The BON domain-containing protein from Pseudomonadota poses a problem of mixed chemistry. The site considered here is largely helical, and it sets methionines, alanines and a tryptophan beside polar and charged groups. A binder has to cover the greasy patches without leaving polar atoms buried and unpaired.

The target sequence is: MRKIKVAATAAILTTSTLVMAASQGMSPHSSVLEQCASALTTMDIQARLWMANEIPAHRISVTTNGRVVTLAGEVSSKTAQDKAIRIATLARDVDRVIDNLQVTSL

The starting design, a 71-residue minibinder, is: SAFVDALRRILARLRRGEITPEEAEEEFDDTMYYFRDEYRRRGRRGSREEYRLVVRDIRRDFRRILRLLLA

Modelled complex:
């Protein structure tokens, strides 16, 4: 039974078009492909935020649902907020960024 | 990004049976160390705690992919 899921995940390693096809279905195989694609997108954005200067990556929560990314948490300035949004917007396979960041500097 | 491309290569080798899940976790750790070194060489700053928290979050998603691939 579990071997069927392995076949679905192989597709996620090859192309982003497989992610798009999986999101059209609501089948268990589509859900697995969507989950893997979302996790890869989340990891990509987290790494980019960490590599960027002046962004407190550990204070930012990244959540990916399909092609929509939500950034939540705290940043130290409007400049850091704008940079975090730009990084997420420019990531692969992202259509929209929801900004739930709060600027906590005075 | 080069980071995600490195992770994709680890997962491909796991999928092909070239490495075990335990070896994939070790290669993930090596990948994270490599990118920490790149980060530091470029003059960027981050605390040891920041590195741990970021790695924790990324590892959670990597392990989620492992579970999906091996289920």
């Amino acid at each position: 039974m579990r071997k069927i899921k392995v076949a679905a995940t192989a597709a996620i390693l090859t192309t982003s078009t497989l992610v798009m096809a999986a999101s059209q279905g609501m089948s268990p195989h589509s859900s697995v492909l969507e989950q893997c694609a979302s996790a890869l997108t989340t990891m990509d954005i987290q790494a980019r935020l960490w590599m960027a200067n002046e962004i407190p990556a550990h204070r930012i929560s990244v959540t990916t649902n399909g092609r929509v990314v939500t950034l939540a948490g705290e940043v130290s300035s409007k400049t850091a907020q704008d940079k975090a949004i730009r990084i997420a917007t420019l990531a692969r396979d992202v259509d929209r960024v929801i900004d739930n960041l709060q600027v906590t500097s005075l | 990004s080069a980071f995600v491309d490195a992770l994709r290569r680890i997962l491909a080798r796991l999928r092909r049976g070239e490495i075990t899940p335990e070896e994939a976790e070790e290669e993930f750790d090596d990948t994270m160390y490599y990118f920490r070194d790149e980060y530091r060489r470029r003059g960027r700053r981050g605390s040891r705690e920041e590195y741990r928290l970021v790695v924790r979050d990324i590892r959670r998603d990597f392990r989620r992919i492992l579970r999906l691939l091996l289920a």

All structures here are predicted, and each mutation's effect comes from comparing modelled interfaces, with nothing measured.

At the start, the binder's first helix meets target M43, D44 and A47, and its second gathers around target W50 and M51. Its third runs from target H58 past M43 to C36. Each mutant is built on, and compared with, the current lead, which is initially the starting design.

## Mutant 1

Changing E to L at position 50 is expected to hurt. Binder E50, in the third helix, lies against target H58. With leucine, the complex has no reliable predicted arrangement, so new contacts cannot be read. A carboxylate may suit the polar histidine better than a hydrocarbon does. The starting design remains the lead.

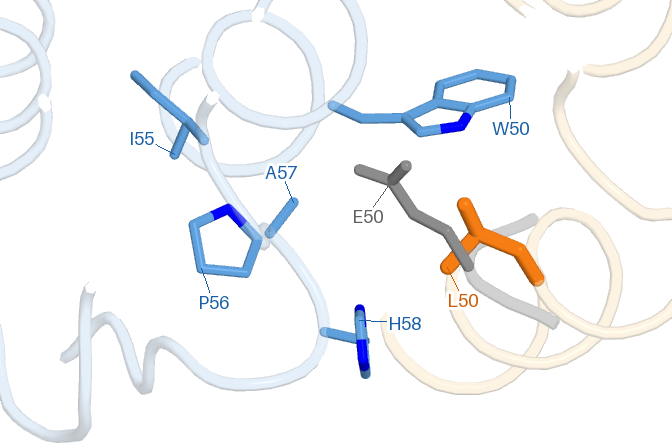
E to L at binder position 50, near target W50, A57 and H58, with the old side chain gray, the new one orange and target residues blue. Throughout, dashed lines are the polar contacts of just the one model drawn; the description keeps to bonds found in a majority of the models.

## Mutant 2

The calculation favors I to V at position 65. In the third helix, the isoleucine touches target C36, A39 and L40, whereas valine touches only C36, and the binder settles differently. Valine is still branched and hydrophobic but one carbon smaller, which may let the helix seat more comfortably despite reaching less of the target. V65 is carried forward.

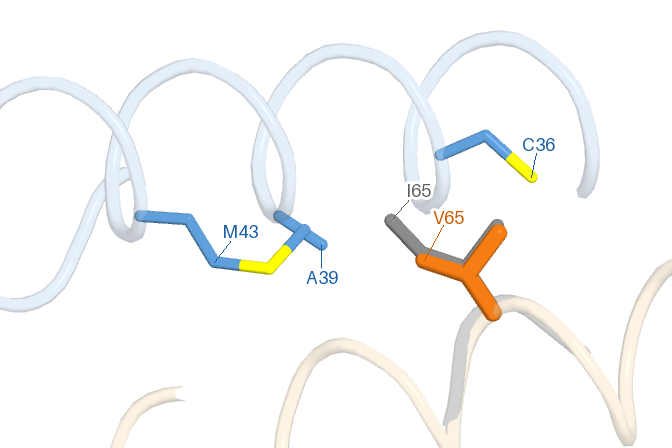
I to V at binder position 65, overlaid near target C36, A39 and M43.

## Mutant 3

Replacing D with Y at position 61 brings a large predicted loss. The aspartate, in the third helix, rests against target M43. Tyrosine extends the contact to target A39 and T42, and the binder moves. One inference is that the ring is too bulky to fit between the helices without disturbing their alignment. D61 stays.

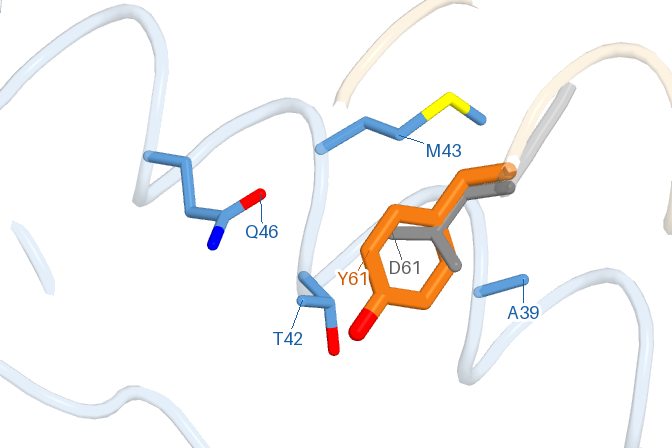
D to Y at binder position 61, overlaid near target A39, T42, M43 and Q46.

## Mutant 4

With I to T at position 19, predicted affinity is essentially unchanged. Neither residue in this binder loop makes lasting contact with the target, which probably explains why a smaller, more polar side chain matters so little. The lead keeps I19.

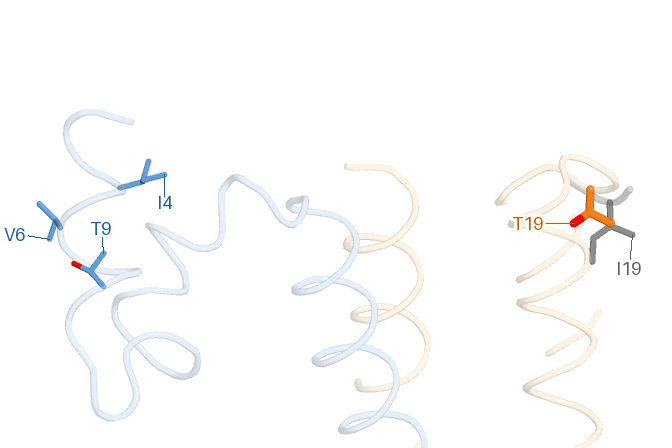
I to T at binder position 19, with target I4, V6 and T9.

## Mutant 5

Predicted affinity increases with F to I at position 3. Phenylalanine, in the first helix, contacts target A47, while isoleucine reaches W50 and M51 too. As the binder repositions, its S1 backbone gains a hydrogen bond to target D44, its V4 meets M43 and its D61 meets T42. Binder Y39 leaves target W50, and binder L69 leaves C36.

A compact, branched side chain seems to fit this hydrophobic patch better than a flat ring. The current lead now carries I3 and V65.

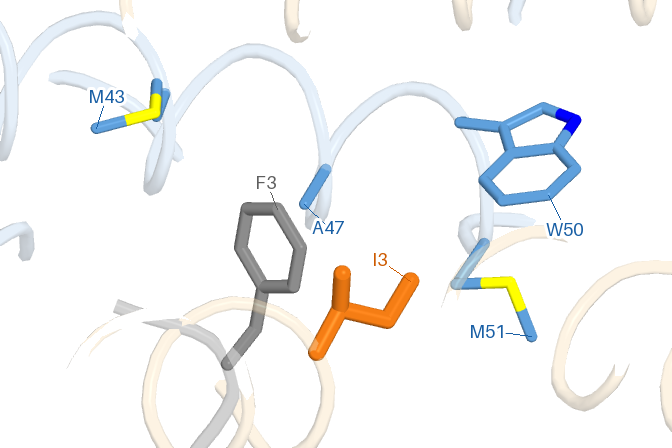
F to I at binder position 3, near target M43, A47, W50 and M51.

## Mutant 6

On this new background, D to Y at position 61 is disfavored by the calculation. Aspartate now contacts target T42 and M43, and tyrosine adds A39, again moving the binder. Binder Y39 and R42 pick up target W50 and M51 respectively, but binder R64 loses a hydrogen bond to target Q35. The penalty is smaller than before, though still consistent with crowding. D61 is retained.

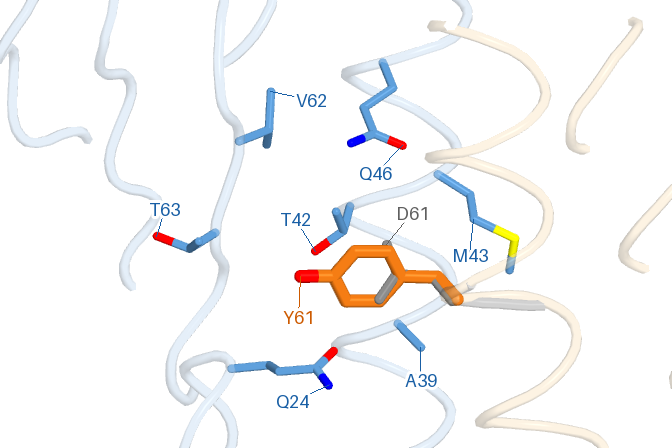
D to Y at binder position 61, overlaid near target A39, T42, M43 and Q46.

## Mutant 7

The mutation R to Y at position 36 is neutral in the calculation. Both residues lie against target W50 from the second helix, although the binder's placement changes. Arginine and tyrosine can each offer a broad surface to an indole ring, which may make them interchangeable here. The lead is unchanged.

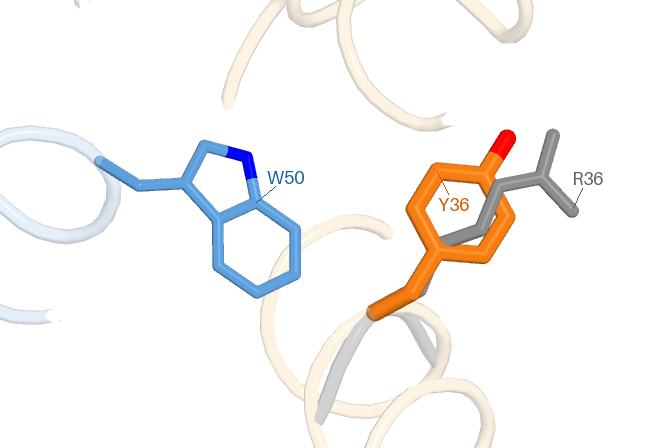
R to Y at binder position 36, overlaid beside target W50.

## Mutant 8

Little predicted change follows from R to Q at position 42. This second-helix arginine has no persistent partner on the target, and glutamine only grazes target M51. So marginal a contact appears to add little, and R42 stays.

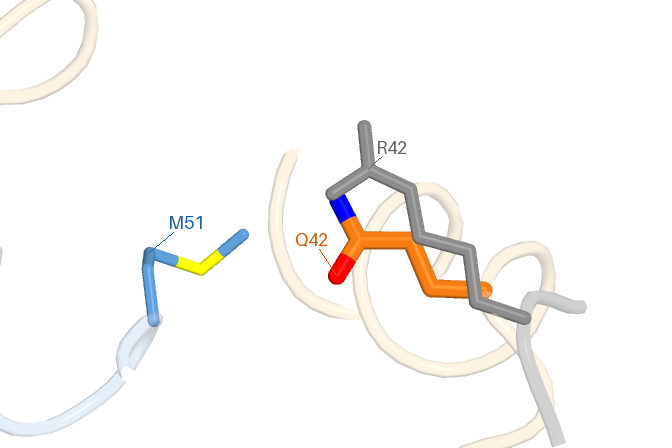
R to Q at binder position 42, beside target M51.

## Mutant 9

Predicted affinity decreases with I to L at position 58. From the third helix, isoleucine spans target M43, Q46 and A47, but leucine retains only M43. Binder V54 also loses target A57, binder D61 loses T42, and the hydrogen bond from binder R64 to Q35 disappears.

The second helix gains contacts, with binder E38 touching target M51, binder Y39 touching W50 and binder R42 bonding to the M51 backbone, but these do not compensate. Since the two residues are isomers, the position of the branch probably decides the fit. I58 is kept.

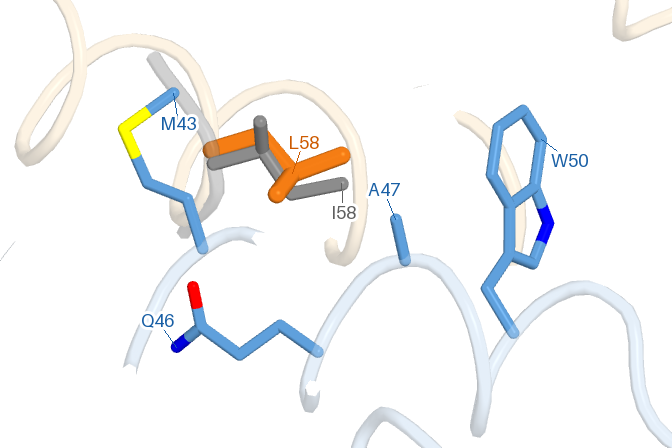
I to L at binder position 58, overlaid near target M43, Q46, A47 and W50.

## Mutant 10

Exchanging R for I at position 8 makes no clear difference to predicted binding. The first-helix arginine sits near target R92, another positive charge. Isoleucine removes that pairing and touches target L13, T14 and L40, while binder S1 loses target R48. These changes look helpful on balance, so the contacts do not explain the flat result. The lead keeps R8.

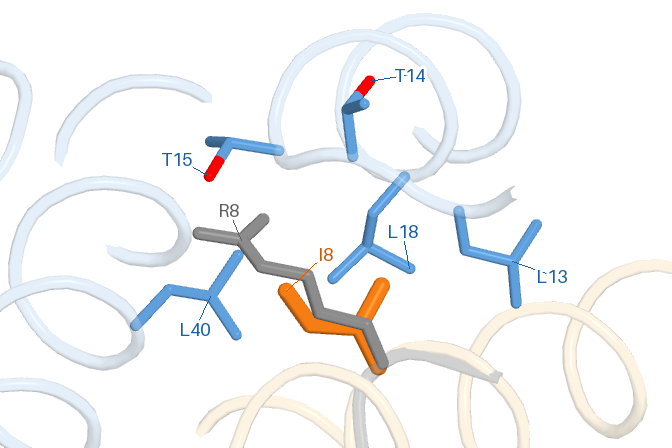
R to I at binder position 8, overlaid near target L13, T14 and L40.

## Mutant 11

Shortening E to D at position 50 gives a predicted loss. Aspartate preserves the contact with target H58 and even forms a hydrogen bond to it, but the binder is displaced. Together with the leucine mutant, this suggests that both glutamate's polarity and its reach matter. E50 remains.

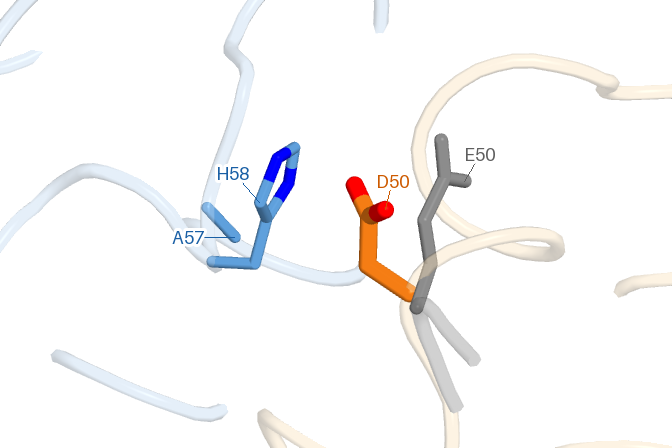
E to D at binder position 50, overlaid near target A57 and H58.

## Mutant 12

The calculation strongly disfavors F to Q at position 62. This third-helix phenylalanine only brushes target M43, yet with glutamine no dependable complex is predicted. Such a light contact cannot readily explain the result. The ring may instead support the binder's own hydrophobic core, a role that a polar amide would fill poorly. F62 is retained.

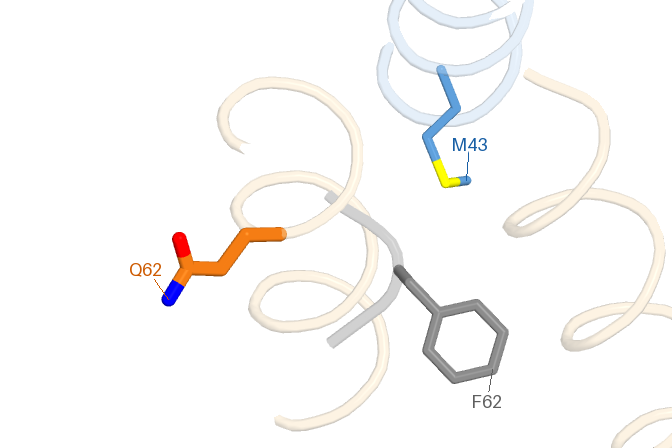
F to Q at binder position 62, laid onto the lead's pose beside target M43.

## Mutant 13

Substituting R with H at position 44 leaves predicted affinity about level. The loop arginine touches target N53 and hydrogen-bonds to the backbone of target M51. Histidine keeps only the N53 contact. Elsewhere, binder Y39 gains target W50 and binder R64 loses its bond to Q35. The lost bonds may be exposed enough for water to replace them cheaply. R44 stays.

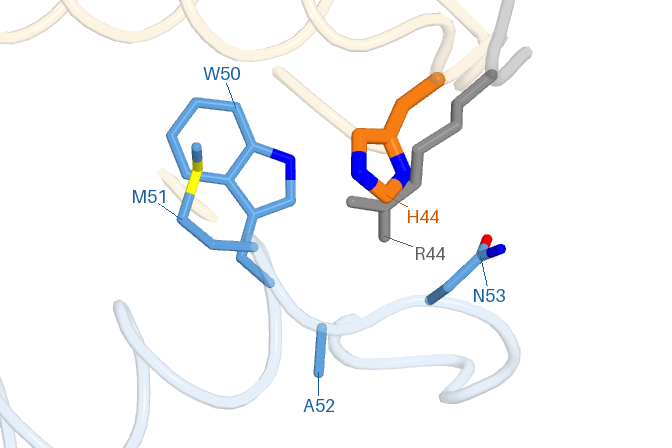
R to H at binder position 44, near target M51, A52 and N53.

## Mutant 14

Neither gain nor loss is predicted for R to N at position 42. Asparagine, like the arginine, finds no regular contact with the target. As with glutamine, giving up the positive charge seems immaterial, and the lead is unchanged.

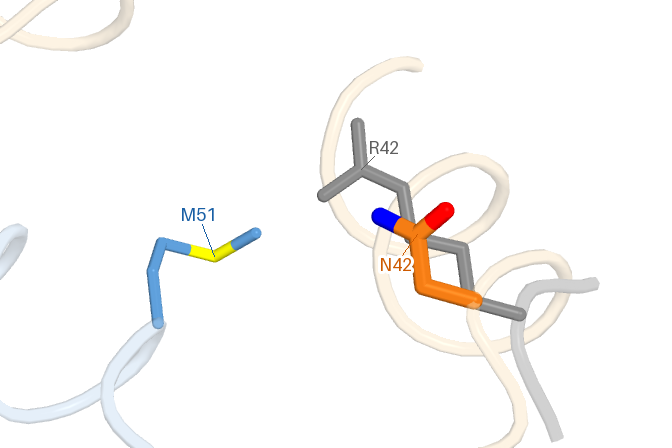
R to N at binder position 42, with target M51.

## Mutant 15

Changing Y to R at position 39 is expected to help. In the current lead, this second-helix tyrosine contacts target M51. Arginine lies along both W50 and M51 and hydrogen-bonds to the W50 backbone. Its flexible stem can cover nonpolar surface while its tip donates to a carbonyl, a plausible source of the predicted gain. R39 joins I3 and V65 in the lead.

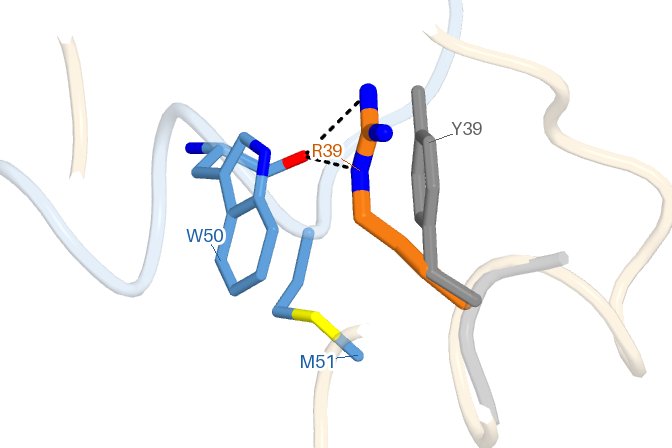
Y to R at binder position 39, overlaid near target W50 and M51.

## Mutant 16

The calculation is indifferent to V to R at position 4. Valine, in the first helix, touches target M43 and D44. Arginine keeps only D44 and comes near target R92, while binder R8 is no longer close to R92 and binder D61 loses target A39. One like-charge pairing replaces another, perhaps explaining the small net effect. V4 is kept.

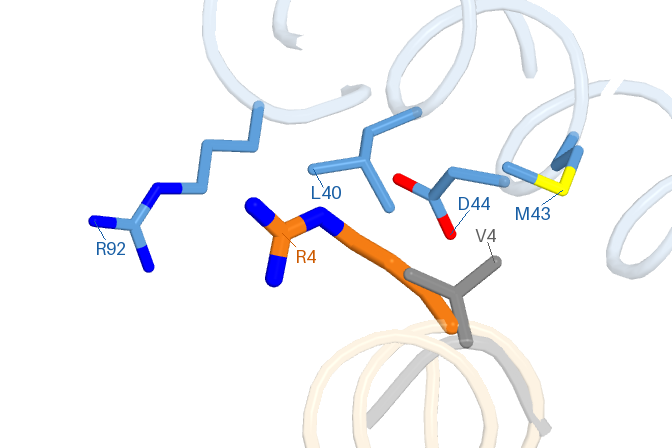
V to R at binder position 4, near target M43, D44 and R92.

## Mutant 17

Predicted binding holds steady with R to Y at position 64. In the current lead, this third-helix arginine just skims target A39. Tyrosine rests against target Q35 and hydrogen-bonds to it, but binder D61 loses target A39. The changes may offset one another, and R64 remains.

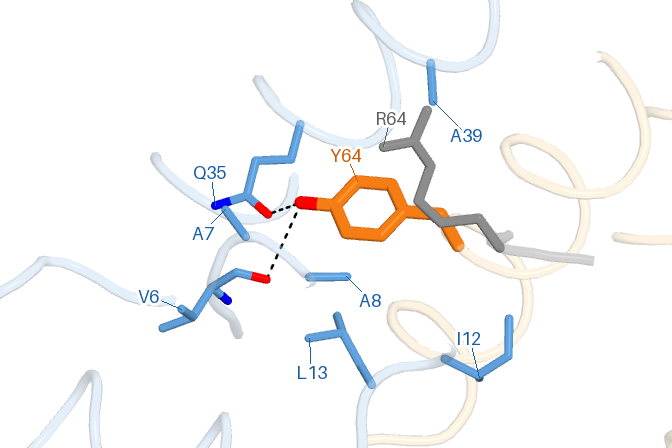
R to Y at binder position 64, near target Q35 and A39.

## Mutant 18

Enlarging L to F at position 11 has no appreciable predicted effect. The first-helix leucine makes glancing contact with target L40, whereas phenylalanine sits against both L40 and M43. There seems to be room for the ring, though little reward for filling it. The lead keeps L11.

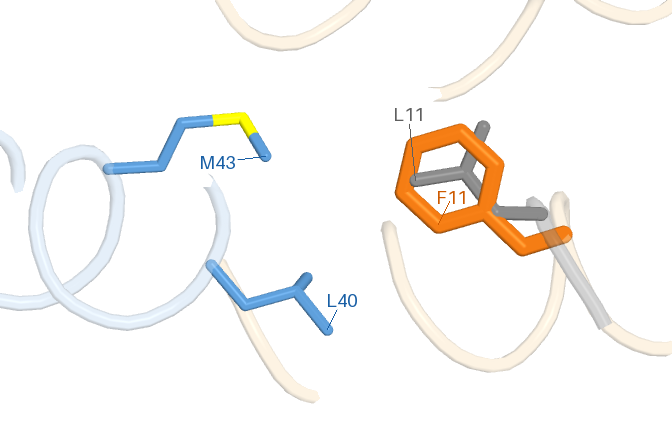
L to F at binder position 11, near target L40 and M43.

## The final design

The best design combines I to V at position 65, F to I at position 3 and Y to R at position 39. The calculation favors it over the start by a wide margin and models its interface with confidence.

Its sequence is: SAIVDALRRILARLRRGEITPEEAEEEFDDTMYYFRDERRRRGRRGSREEYRLVVRDIRRDFRRVLRLLLA

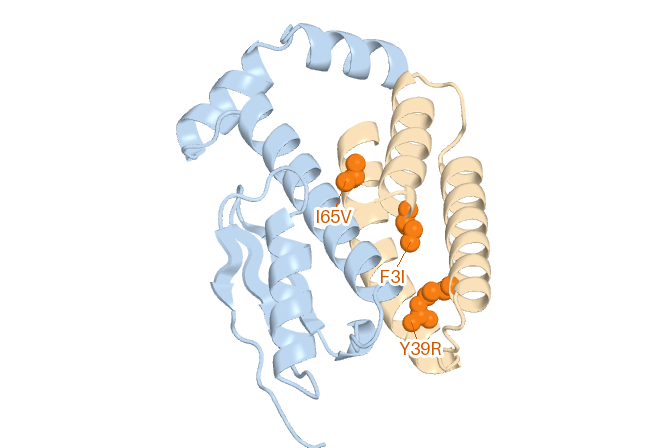
The final complex, with the target pale blue, the binder pale orange and side chains that differ from the start as orange spheres.

## What the predictions favor

The predictions favor well-shaped hydrophobic side chains along the target's helical face: isoleucine at binder position 3 against A47, W50 and M51, isoleucine at 58 against M43, Q46 and A47, and valine at 65 against C36. Binder M32, F35, R36, Y51 and V54 surround target W50, and arginine is preferred at 39, where it combines packing with a backbone hydrogen bond. Binder S1 bonds to target D44, glutamate at 50 suits target H58, and phenylalanine at 62 is worth preserving, possibly for the fold.

The calculation argues against tyrosine at binder position 61, leucine at 58, leucine or aspartate at 50, and glutamine at 62. Positions 4, 8, 11, 19, 36, 42, 44 and 64 tolerate the substitutions tried without predicted benefit. On this target, an added contact is a poor guide by itself, and a side chain is best judged by how the whole binder sits around it.